Designing a nanobody against a RelE/StbE family toxin

How does a binder grip a surface crowded with charges of both signs? The site on this addiction module toxin from Cyanophyceae spans strands and helices, with a few hydrophobic side chains scattered among the polar ones. Any polar group buried on binding gives up its water and needs a partner in return.

The target sequence: MSYQIEFSRRAEKNLKRLSRQDQKRISDKIDTLAQEPRPSGVEKLQGRGEDAYRIRVGMYRVLYEIRDRELVILGVAEKVHWLVK

The starting nanobody, numbered sequentially along its chain: QVQLQESGGGLVQPGGSLRLSCAASGFTLSDYQLRWYRQAPGEEREFVAFISGEVGITNYADSVKGRFTISRDNGKNTLYLQMNSLKPEDTAVYFCVAGDTRRDPSWGQGTQVTVSS

In silico complex, binder last:
């Protein structure tokens, strides 16, 4: 049972700035999320809508949302960029 | 005008291969998230494969993983679906789709794939 992946324009821009190695690491994680969108250790985000989550991939955090059978990647950034939020 | 035109469908025996093409005009394919869907007679459209617009991240329906490969050639502004190890249950009209699924995506007209002995 696999979720359809969709990227926001913000997430596409975020990924474009990363090295190929980091892009692959995040892509591999997104593939696992498509199969199991709420893995052990995932952080559910408050006030972001009904089903928004954040997960760690190395030094990065991936923000995503689950809508029906879609997994929408909302953003990717280093940990320090999310400390204020 | 944004237009998508699929081609490459046809009749093939089980175990065979086909490559579908989707030529785009009026826009640049790499600016969009791209998908293939299929629809068998009397059934709803079913997701097949996805490729992201900028980075090229791909995702597949479980039923086609390991057999189908989505790709694009930005120089030809064309999206592809390589279909290997075809099965009778792959019989359907295949559609290419450009854009976000929730924000008025553009659909092609479809190409028929028939897998039978």
């Amino acid at each position: 049972m696999s979720y359809q992946i969709e990227f926001s324009r913000r997430a596409e821009k975020n990924l474009k700035r990363l090295s190929r190695q980091d892009q692959k690491r995040i892509s591999d994680k997104i593939d696992t999320l498509a199969q199991e969108p709420r893995p052990s250790g995932v952080e559910k985000l408050q006030g972001r809508g009904e089903d928004a989550y954040r997960i760690r991939v190395g030094m990065y955090r991936v923000l995503y949302e689950i809508r029906d059978r879609e997994l929408v990647i909302l953003g990717v950034a280093e940990k320090v960029h999310w400390l204020v939020k | 005008q944004v237009q998508l035109q699929e081609s490459g469908g046809g009749l093939v025996q089980p175990g065979g291969s086909l490559r579908l093409s989707c030529a785009a005009s009026g826009f640049t394919l790499s600016d969009y998230q791209l998908r293939w869907y299929r629809q068998a007679p009397g059934e709803e459209r079913e997701f097949v494969a996805f490729i992201s617009g900028e980075v090229g991240i791909t995702n597949y329906a479980d039923s086609v993983k390991g057999r189908f490969t989505i790709s694009r050639d930005n120089g030809k502004n064309t999206l592809y679906l390589q279909m290997n190890s075809l099965k009778p249950e792959d019989t359907a009209v295949y559609f290419c789709v450009a854009g976000d699924t929730r924000r008025d995506p553009s659909w092609g007209q479809g190409t028929q794939v028939t897998v039978s002995s």

All structures here are computed, and each effect reflects a model's assessment of the predicted interface, with nothing measured. Every variant is built on and compared with the working design, the best one so far. At first that is the starting nanobody, which the model cannot place on the target with confidence. Changes always refer to binder residues.

1. P105L, in CDR3, makes binding less likely by the model. Leucine frees a backbone that proline constrains, but neither version settles into a reliable pose, so there are no contacts to explain the drop.

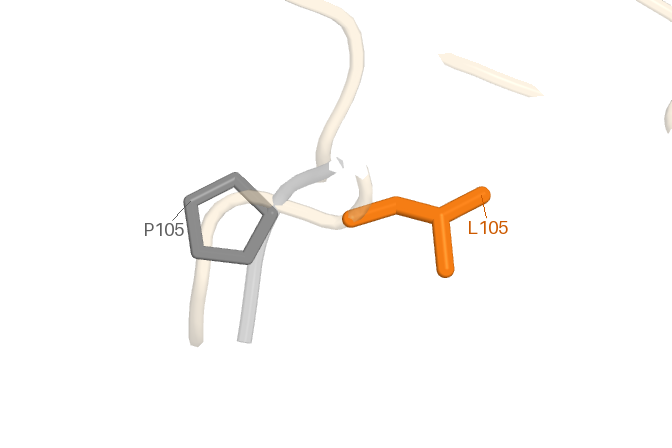
P105L with no target residue near enough to draw; close-ups show old side chains in gray, new ones in orange and target residues in blue. Dashes in these pictures mark polar contacts in a single prediction; only those that persist from model to model count as bonds in the text.

2. With F50W+R102E, the modelled interaction gets weaker. The pair enlarges an aromatic ring in CDR2 and reverses a charge in CDR3. The placement stays uncertain, and neither change can be blamed individually.

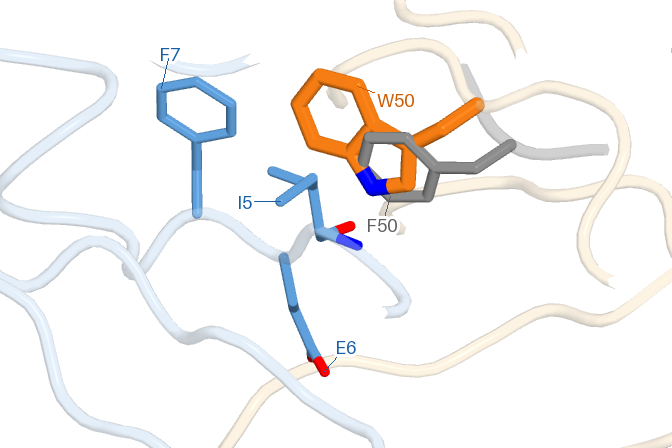
F50W beside target I5, E6 and F7.

3. R102L on its own leaves the nanobody less likely to bind, by the model. Trading this CDR3 charge for a hydrophobic group yields no dependable pose, and the starting sequence remains the working design.

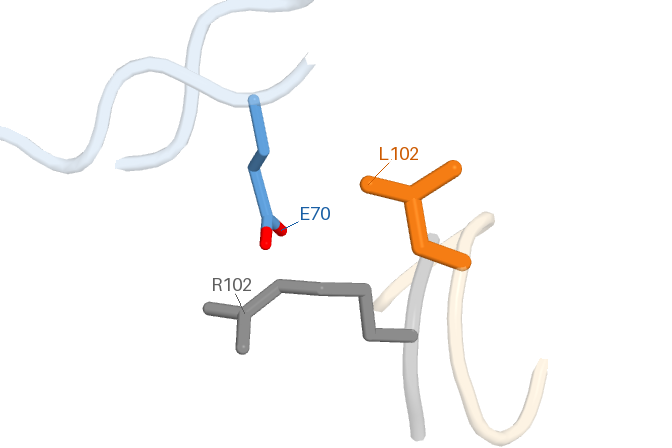
R102L near target E70, with the old binder laid onto the new pose.

4. D100K+R102L makes the modelled interaction far stronger. A defined pose appears, with L102 lying against target Q4, E6 and E70 and hydrogen bonding to E6 through its backbone. Since R102L alone lost ground, D100K makes the difference in this background, though it is never tried by itself. Its contacts do not explain why: K100 sits near target R9, another positive charge. Both changes enter the working design.

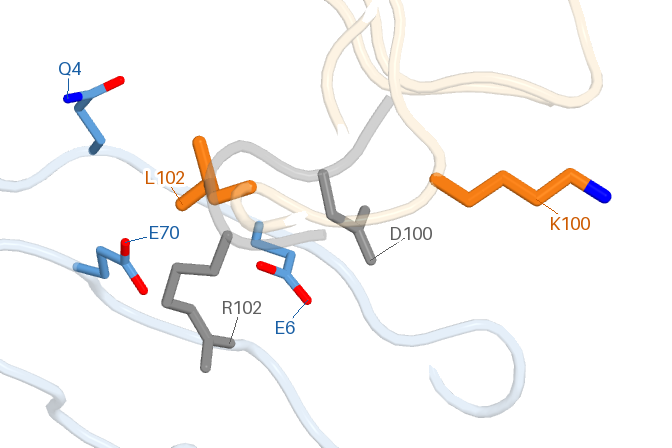
D100K+R102L with target Q4, E6 and E70, the old binder laid onto the new pose.

5. L102F weakens the modelled interaction. Phenylalanine keeps the backbone hydrogen bond and still touches target E6 and E70, but loses Q4. A flat ring seems to fit this spot less well than branched leucine, so hydrophobicity alone is probably not enough.

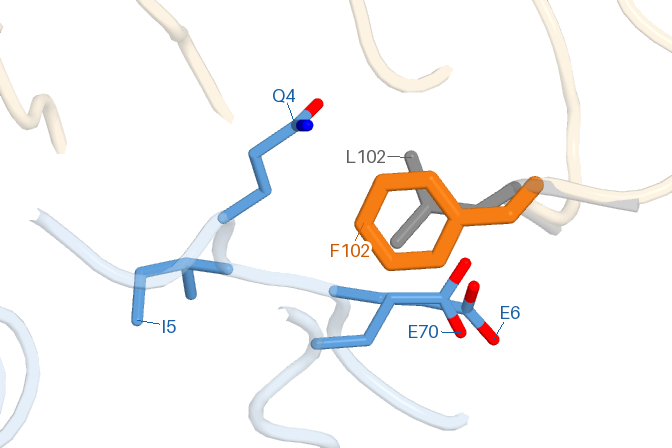
L102F among target Q4, I5, E6 and E70.

6. After R35K+I57G, binding is much less likely by the model, which can no longer place the nanobody reliably. In the working design, R35 of CDR1 hydrogen bonds to the backbone of target I5, while I57 of CDR2 rests against target F7, L15 and S27. Lysine keeps the charge with less reach and fewer hydrogen-bond donors, and glycine removes the side chain entirely. Either loss could be responsible.

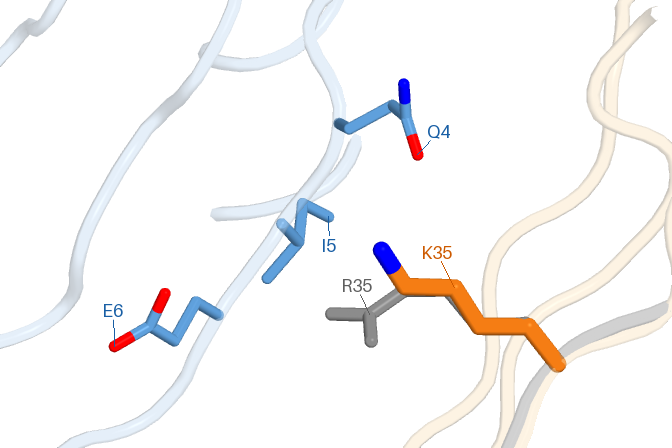
R35K near target Q4, I5 and E6, with the variant laid onto the earlier design's pose.

7. E54I+L102R produces a much weaker modelled interaction. In CDR2, isoleucine gives up the salt bridge from E54 to target K16, touching E12 and K16 instead and retaining the backbone bond to E12. Arginine might seem a natural partner for target E6 and E70, yet R102 only grazes them and loses leucine's backbone bond and Q4 contact. Binder Y37 also leaves Q4, and V55 loses its backbone bond to E12. With both regions disturbed, the cost cannot be divided between the changes.

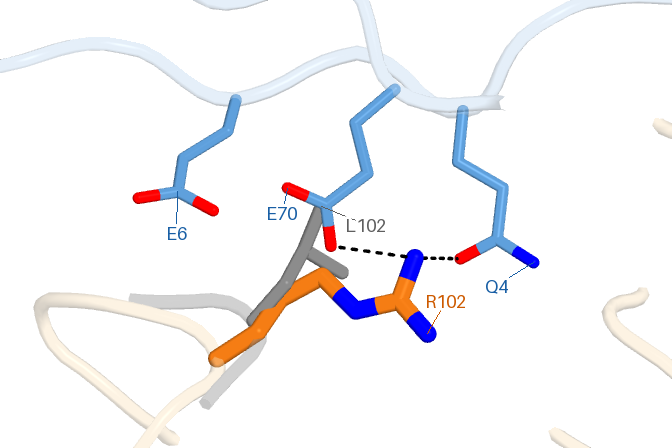
L102R near target Q4, E6 and E70.

8. L102N lowers the modelled chance of binding. Asparagine keeps the backbone bond, stays against target E6 and E70 and adds a hydrogen bond to E70, while binder K65 gains a salt bridge with target D31. As with phenylalanine, however, the Q4 contact disappears. Leucine's fit appears to be worth more than these extra polar bonds.

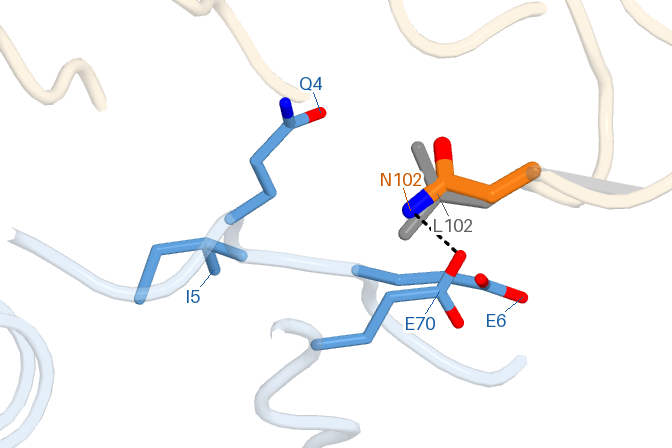
L102N among target Q4, I5, E6 and E70.

9. F50V makes the nanobody far less likely to bind, by the model. The CDR2 ring of F50 lies against target I5 and F7, a hydrophobic patch on the strand, and with valine there is no longer a trustworthy pose. Valine is nonpolar too, but probably too short to cover the patch.

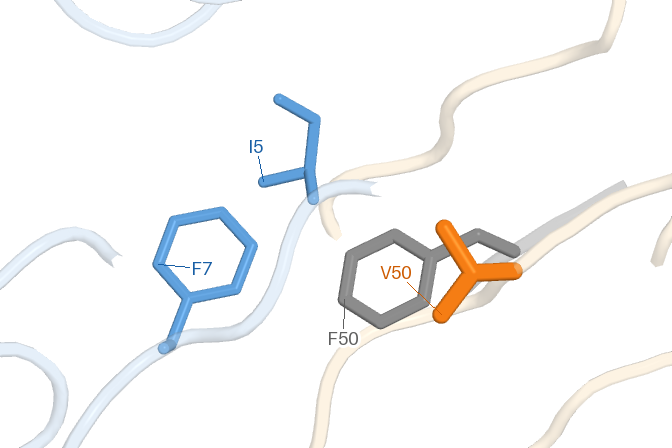
F50V facing target I5 and F7.

10. The modelled interaction weakens sharply with Q33F+R103N, and the pose becomes uncertain. Q33 in CDR1 normally touches target E6 and F7 and hydrogen bonds to the F7 backbone, which a phenylalanine side chain cannot do. R103 in CDR3 forms a salt bridge with target E70, despite the nearby positive charge of target R67, and neutral asparagine cannot replace that bridge. Two polar anchors go at once, so their separate value is unclear.

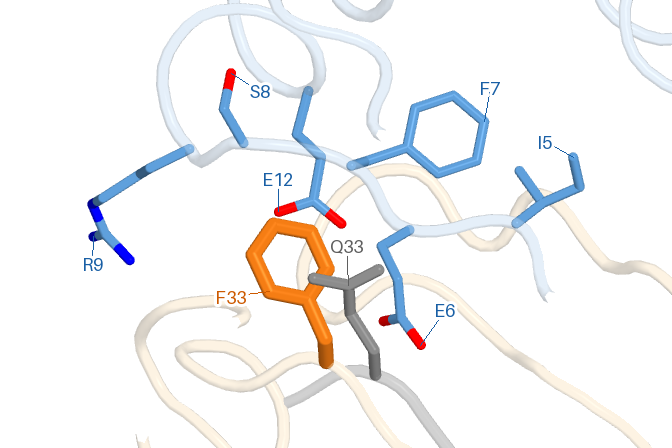
Q33F beside target I5, E6, F7, S8, R9 and E12.

11. E54L strengthens the modelled interaction. The salt bridge to target K16 goes, but leucine keeps the backbone bond to E12 and lies along the helix at E12, K13 and K16. These charged residues have hydrocarbon stems, and covering them may be worth more than a salt bridge that competes with water. The gain comes even though binder F50 loses touch with target I5, and binder I57 with target L15. L54 joins the working design.

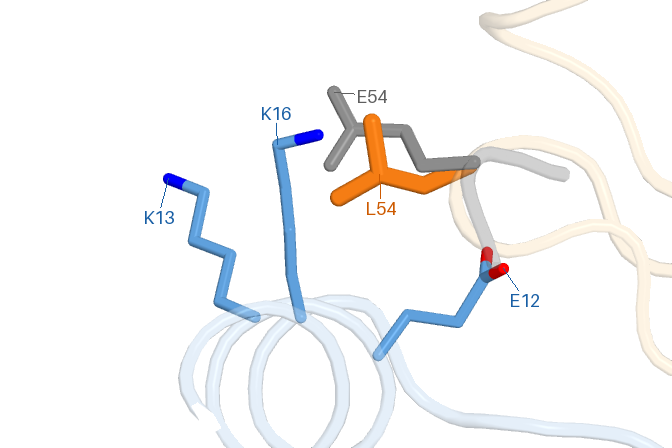
E54L against target E12, K13 and K16.

12. G56D leaves the modelled interaction about the same. This CDR2 glycine only brushes target E12, and aspartate finds no lasting partner. Binder S52 and V55 lose hydrogen bonds to E12 and L54 slips off target K16, so the contacts do not explain why the cost is negligible. The working design keeps glycine.

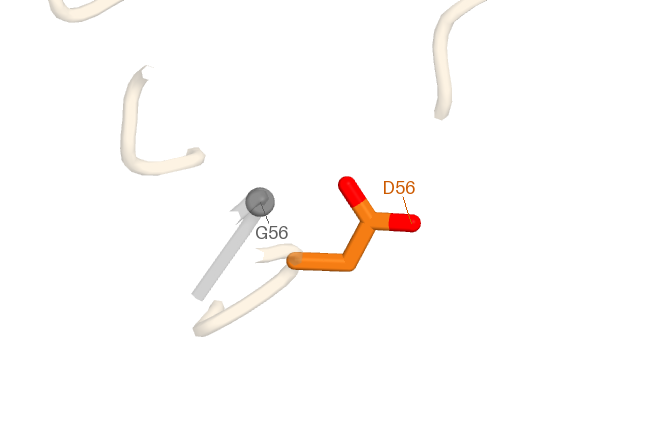
G56D, with no target residue near enough to draw.

13. With S52D, binding becomes much less likely by the model. The small CDR2 serine touches target F7 and hydrogen bonds to target E12, whereas the aspartate variant cannot be placed with confidence. A plausible reason is that aspartate replaces a hydrogen-bond donor with a negative charge right beside another carboxylate.

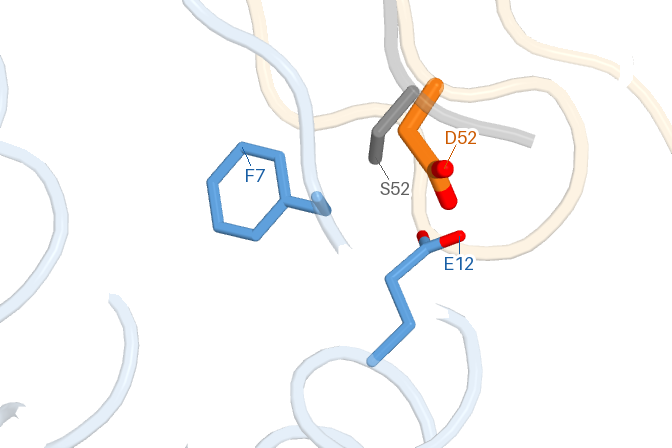
S52D near target F7 and E12, with the variant laid onto the earlier design's pose.

14. P105L, tried again, now gives a stronger modelled interaction and is carried forward. Neither residue makes a steady target contact, but binder F50 regains target I5. The effect is presumably indirect, perhaps through the shape or flexibility of CDR3. The same change hurt in variant 1, so its value depends on the rest of the binder.

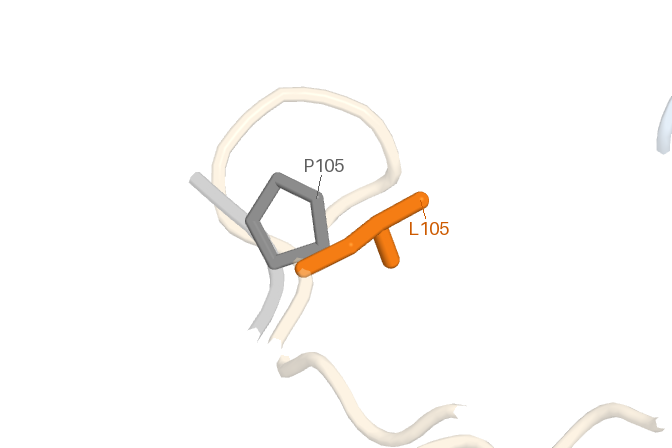
P105L, with no target residue within drawing range.

15. F50K+T58V leaves the modelled interaction far weaker, with no reliable pose. Lysine puts a charge where the ring covered target I5 and F7. Valine removes the hydroxyl from T58, a CDR2 residue that only skims target S27 and D31. Given variant 9, losing the ring is the likelier cause, although this pair does not prove it.

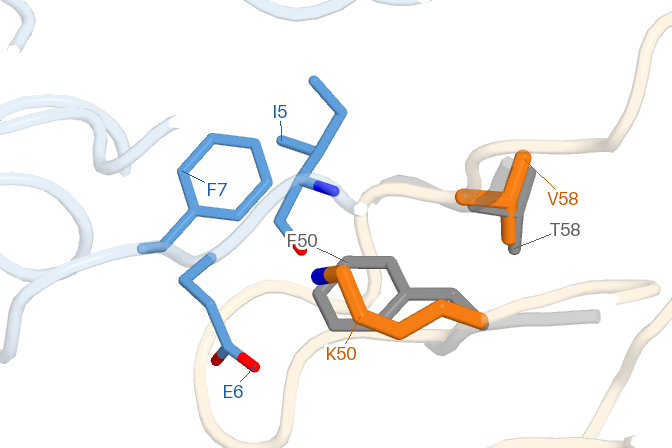
F50K+T58V, with target I5, E6 and F7 drawn.

16. Q33N sharply reduces the modelled likelihood of binding. Asparagine is just one methylene shorter and still hydrogen bonds to the backbone of target F7, but it no longer nestles against E6 and F7. Binder F50, V55 and T101 lose contact with target I5, Q23 and E6 respectively, while S52 and V55 gain contact with E12. Keeping the bond with a shorter arm may pull the surrounding interface out of register.

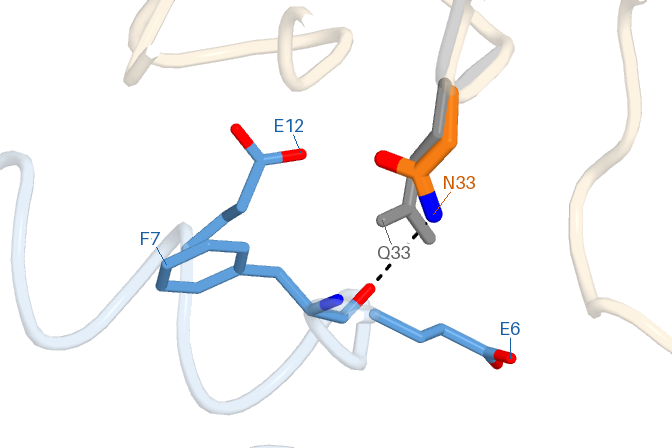
Q33N beside target E6, F7 and E12.

17. L54W+L102I weakens the modelled interaction greatly. Tryptophan keeps the contacts with target E12 and K13 and also reaches K16. Isoleucine keeps target Q4, E70 and the backbone bond to E6, but stops fitting against E6, as do binder Q33 and T101. Binder V55 loses its backbone bond to E12, although F47 picks up Q4. Both changes preserve hydrophobic character, which suggests a problem of shape at one position or both.

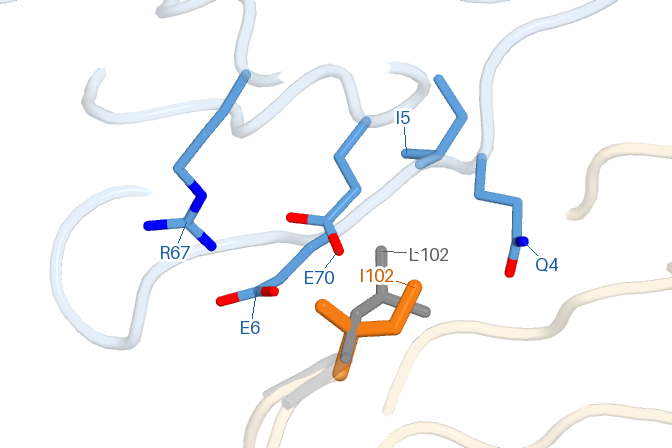
L102I among target Q4, I5, E6, R67 and E70.

18. V55I+N59F makes binding more likely by the model, and both CDR2 changes enter the working design. I55 keeps the backbone bond to target E12 and the contacts with L15 and K16, but loses Q23. F59 gives up asparagine's hydrogen bond to target D31 and spreads from I5 across F7, S27, I30 and D31, spanning strand and helix. Binder S30 and D31 now bond to target R9, and binder K65 pairs with target D31, while F50 leaves I5 and S52 leaves F7. The broad reach of F59 is an attractive explanation, but neither change is tested alone.

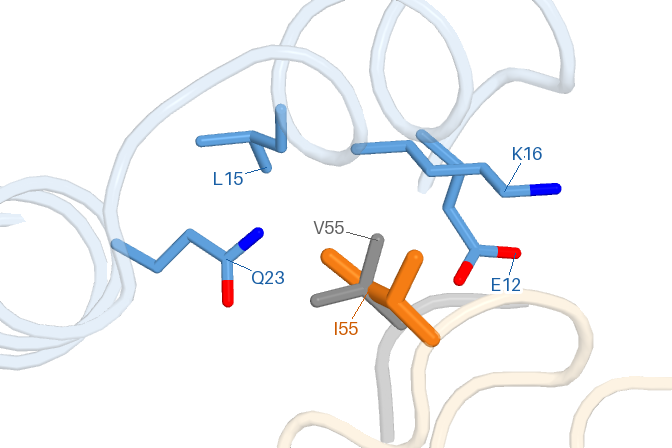
V55I beside target E12, L15, K16 and Q23.

19. Under F50I+R103E, the modelled interaction gets much weaker and the pose is no longer dependable. Isoleucine removes the ring that meets target F7. R103 has been forming salt bridges with target D68 and E70, and glutamate would be expected to repel both, even with positive R67 nearby. Either change could account for the loss.

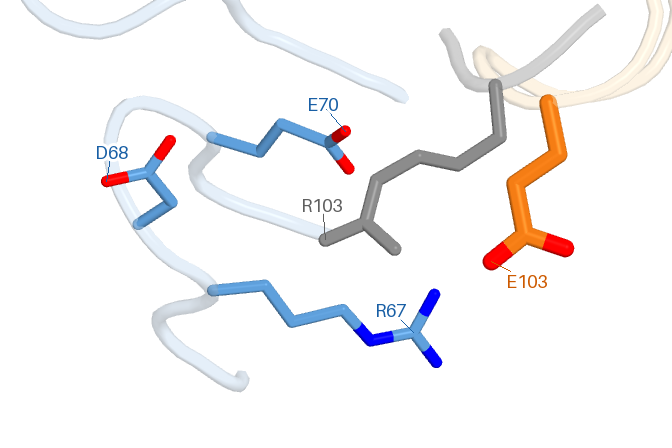
R103E near target R67, D68 and E70.

The best design overall is variant 18, which carries E54L+V55I+N59F+D100K+R102L+P105L. It has a confidently predicted interface and is, by the model, far more likely to bind than the start.

Its sequence: QVQLQESGGGLVQPGGSLRLSCAASGFTLSDYQLRWYRQAPGEEREFVAFISGLIGITFYADSVKGRFTISRDNGKNTLYLQMNSLKPEDTAVYFCVAGKTLRDLSWGQGTQVTVSS

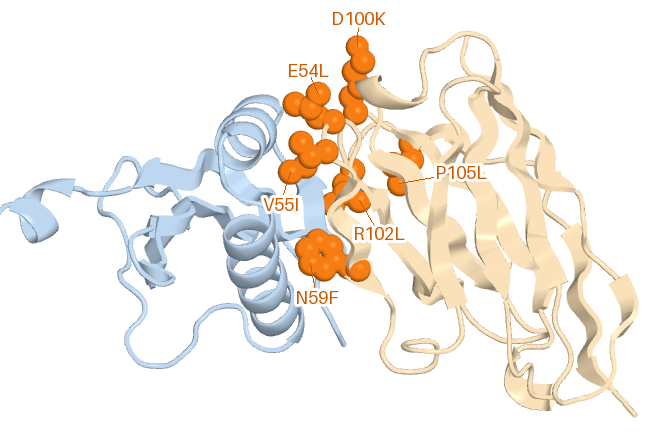
The final complex, with the target in pale blue, the binder in pale orange and side chains that differ from the start as orange spheres.

So what does this target want? Along its strand, the predictions favor hydrophobic cover combined with well-placed hydrogen bonds. Binder F50, I57 and F59 gather around target F7, while binder R35 and Q33 bond to the backbone of I5 and F7, and framework Y37 bonds to Q4. Position 33 appears to need glutamine's full length, and position 102 favors leucine, the only residue tried that fits against target Q4, E6 and E70 together.

On the helix, the predictions favor a small hydrogen-bond donor at binder position 52, backbone bonds from positions 53 to 55 to target E12, and aliphatic side chains, L54 and I55, over the neighboring residues. Charge pairs complete the interface: binder R103 with target D68 and E70, binder D31 with target R9, and binder K65 with target D31. K100 and L105 help in context, for reasons their own contacts do not reveal.

The predictions argue against shrinking F50 or Q33, putting an acid at 52, or replacing L102. Altering R35, I57 or R103 also looks risky, though the evidence comes only from paired changes. Nor does every charged target residue call for a polar partner: at binder positions 54 and 102, the model prefers a well-fitting leucine.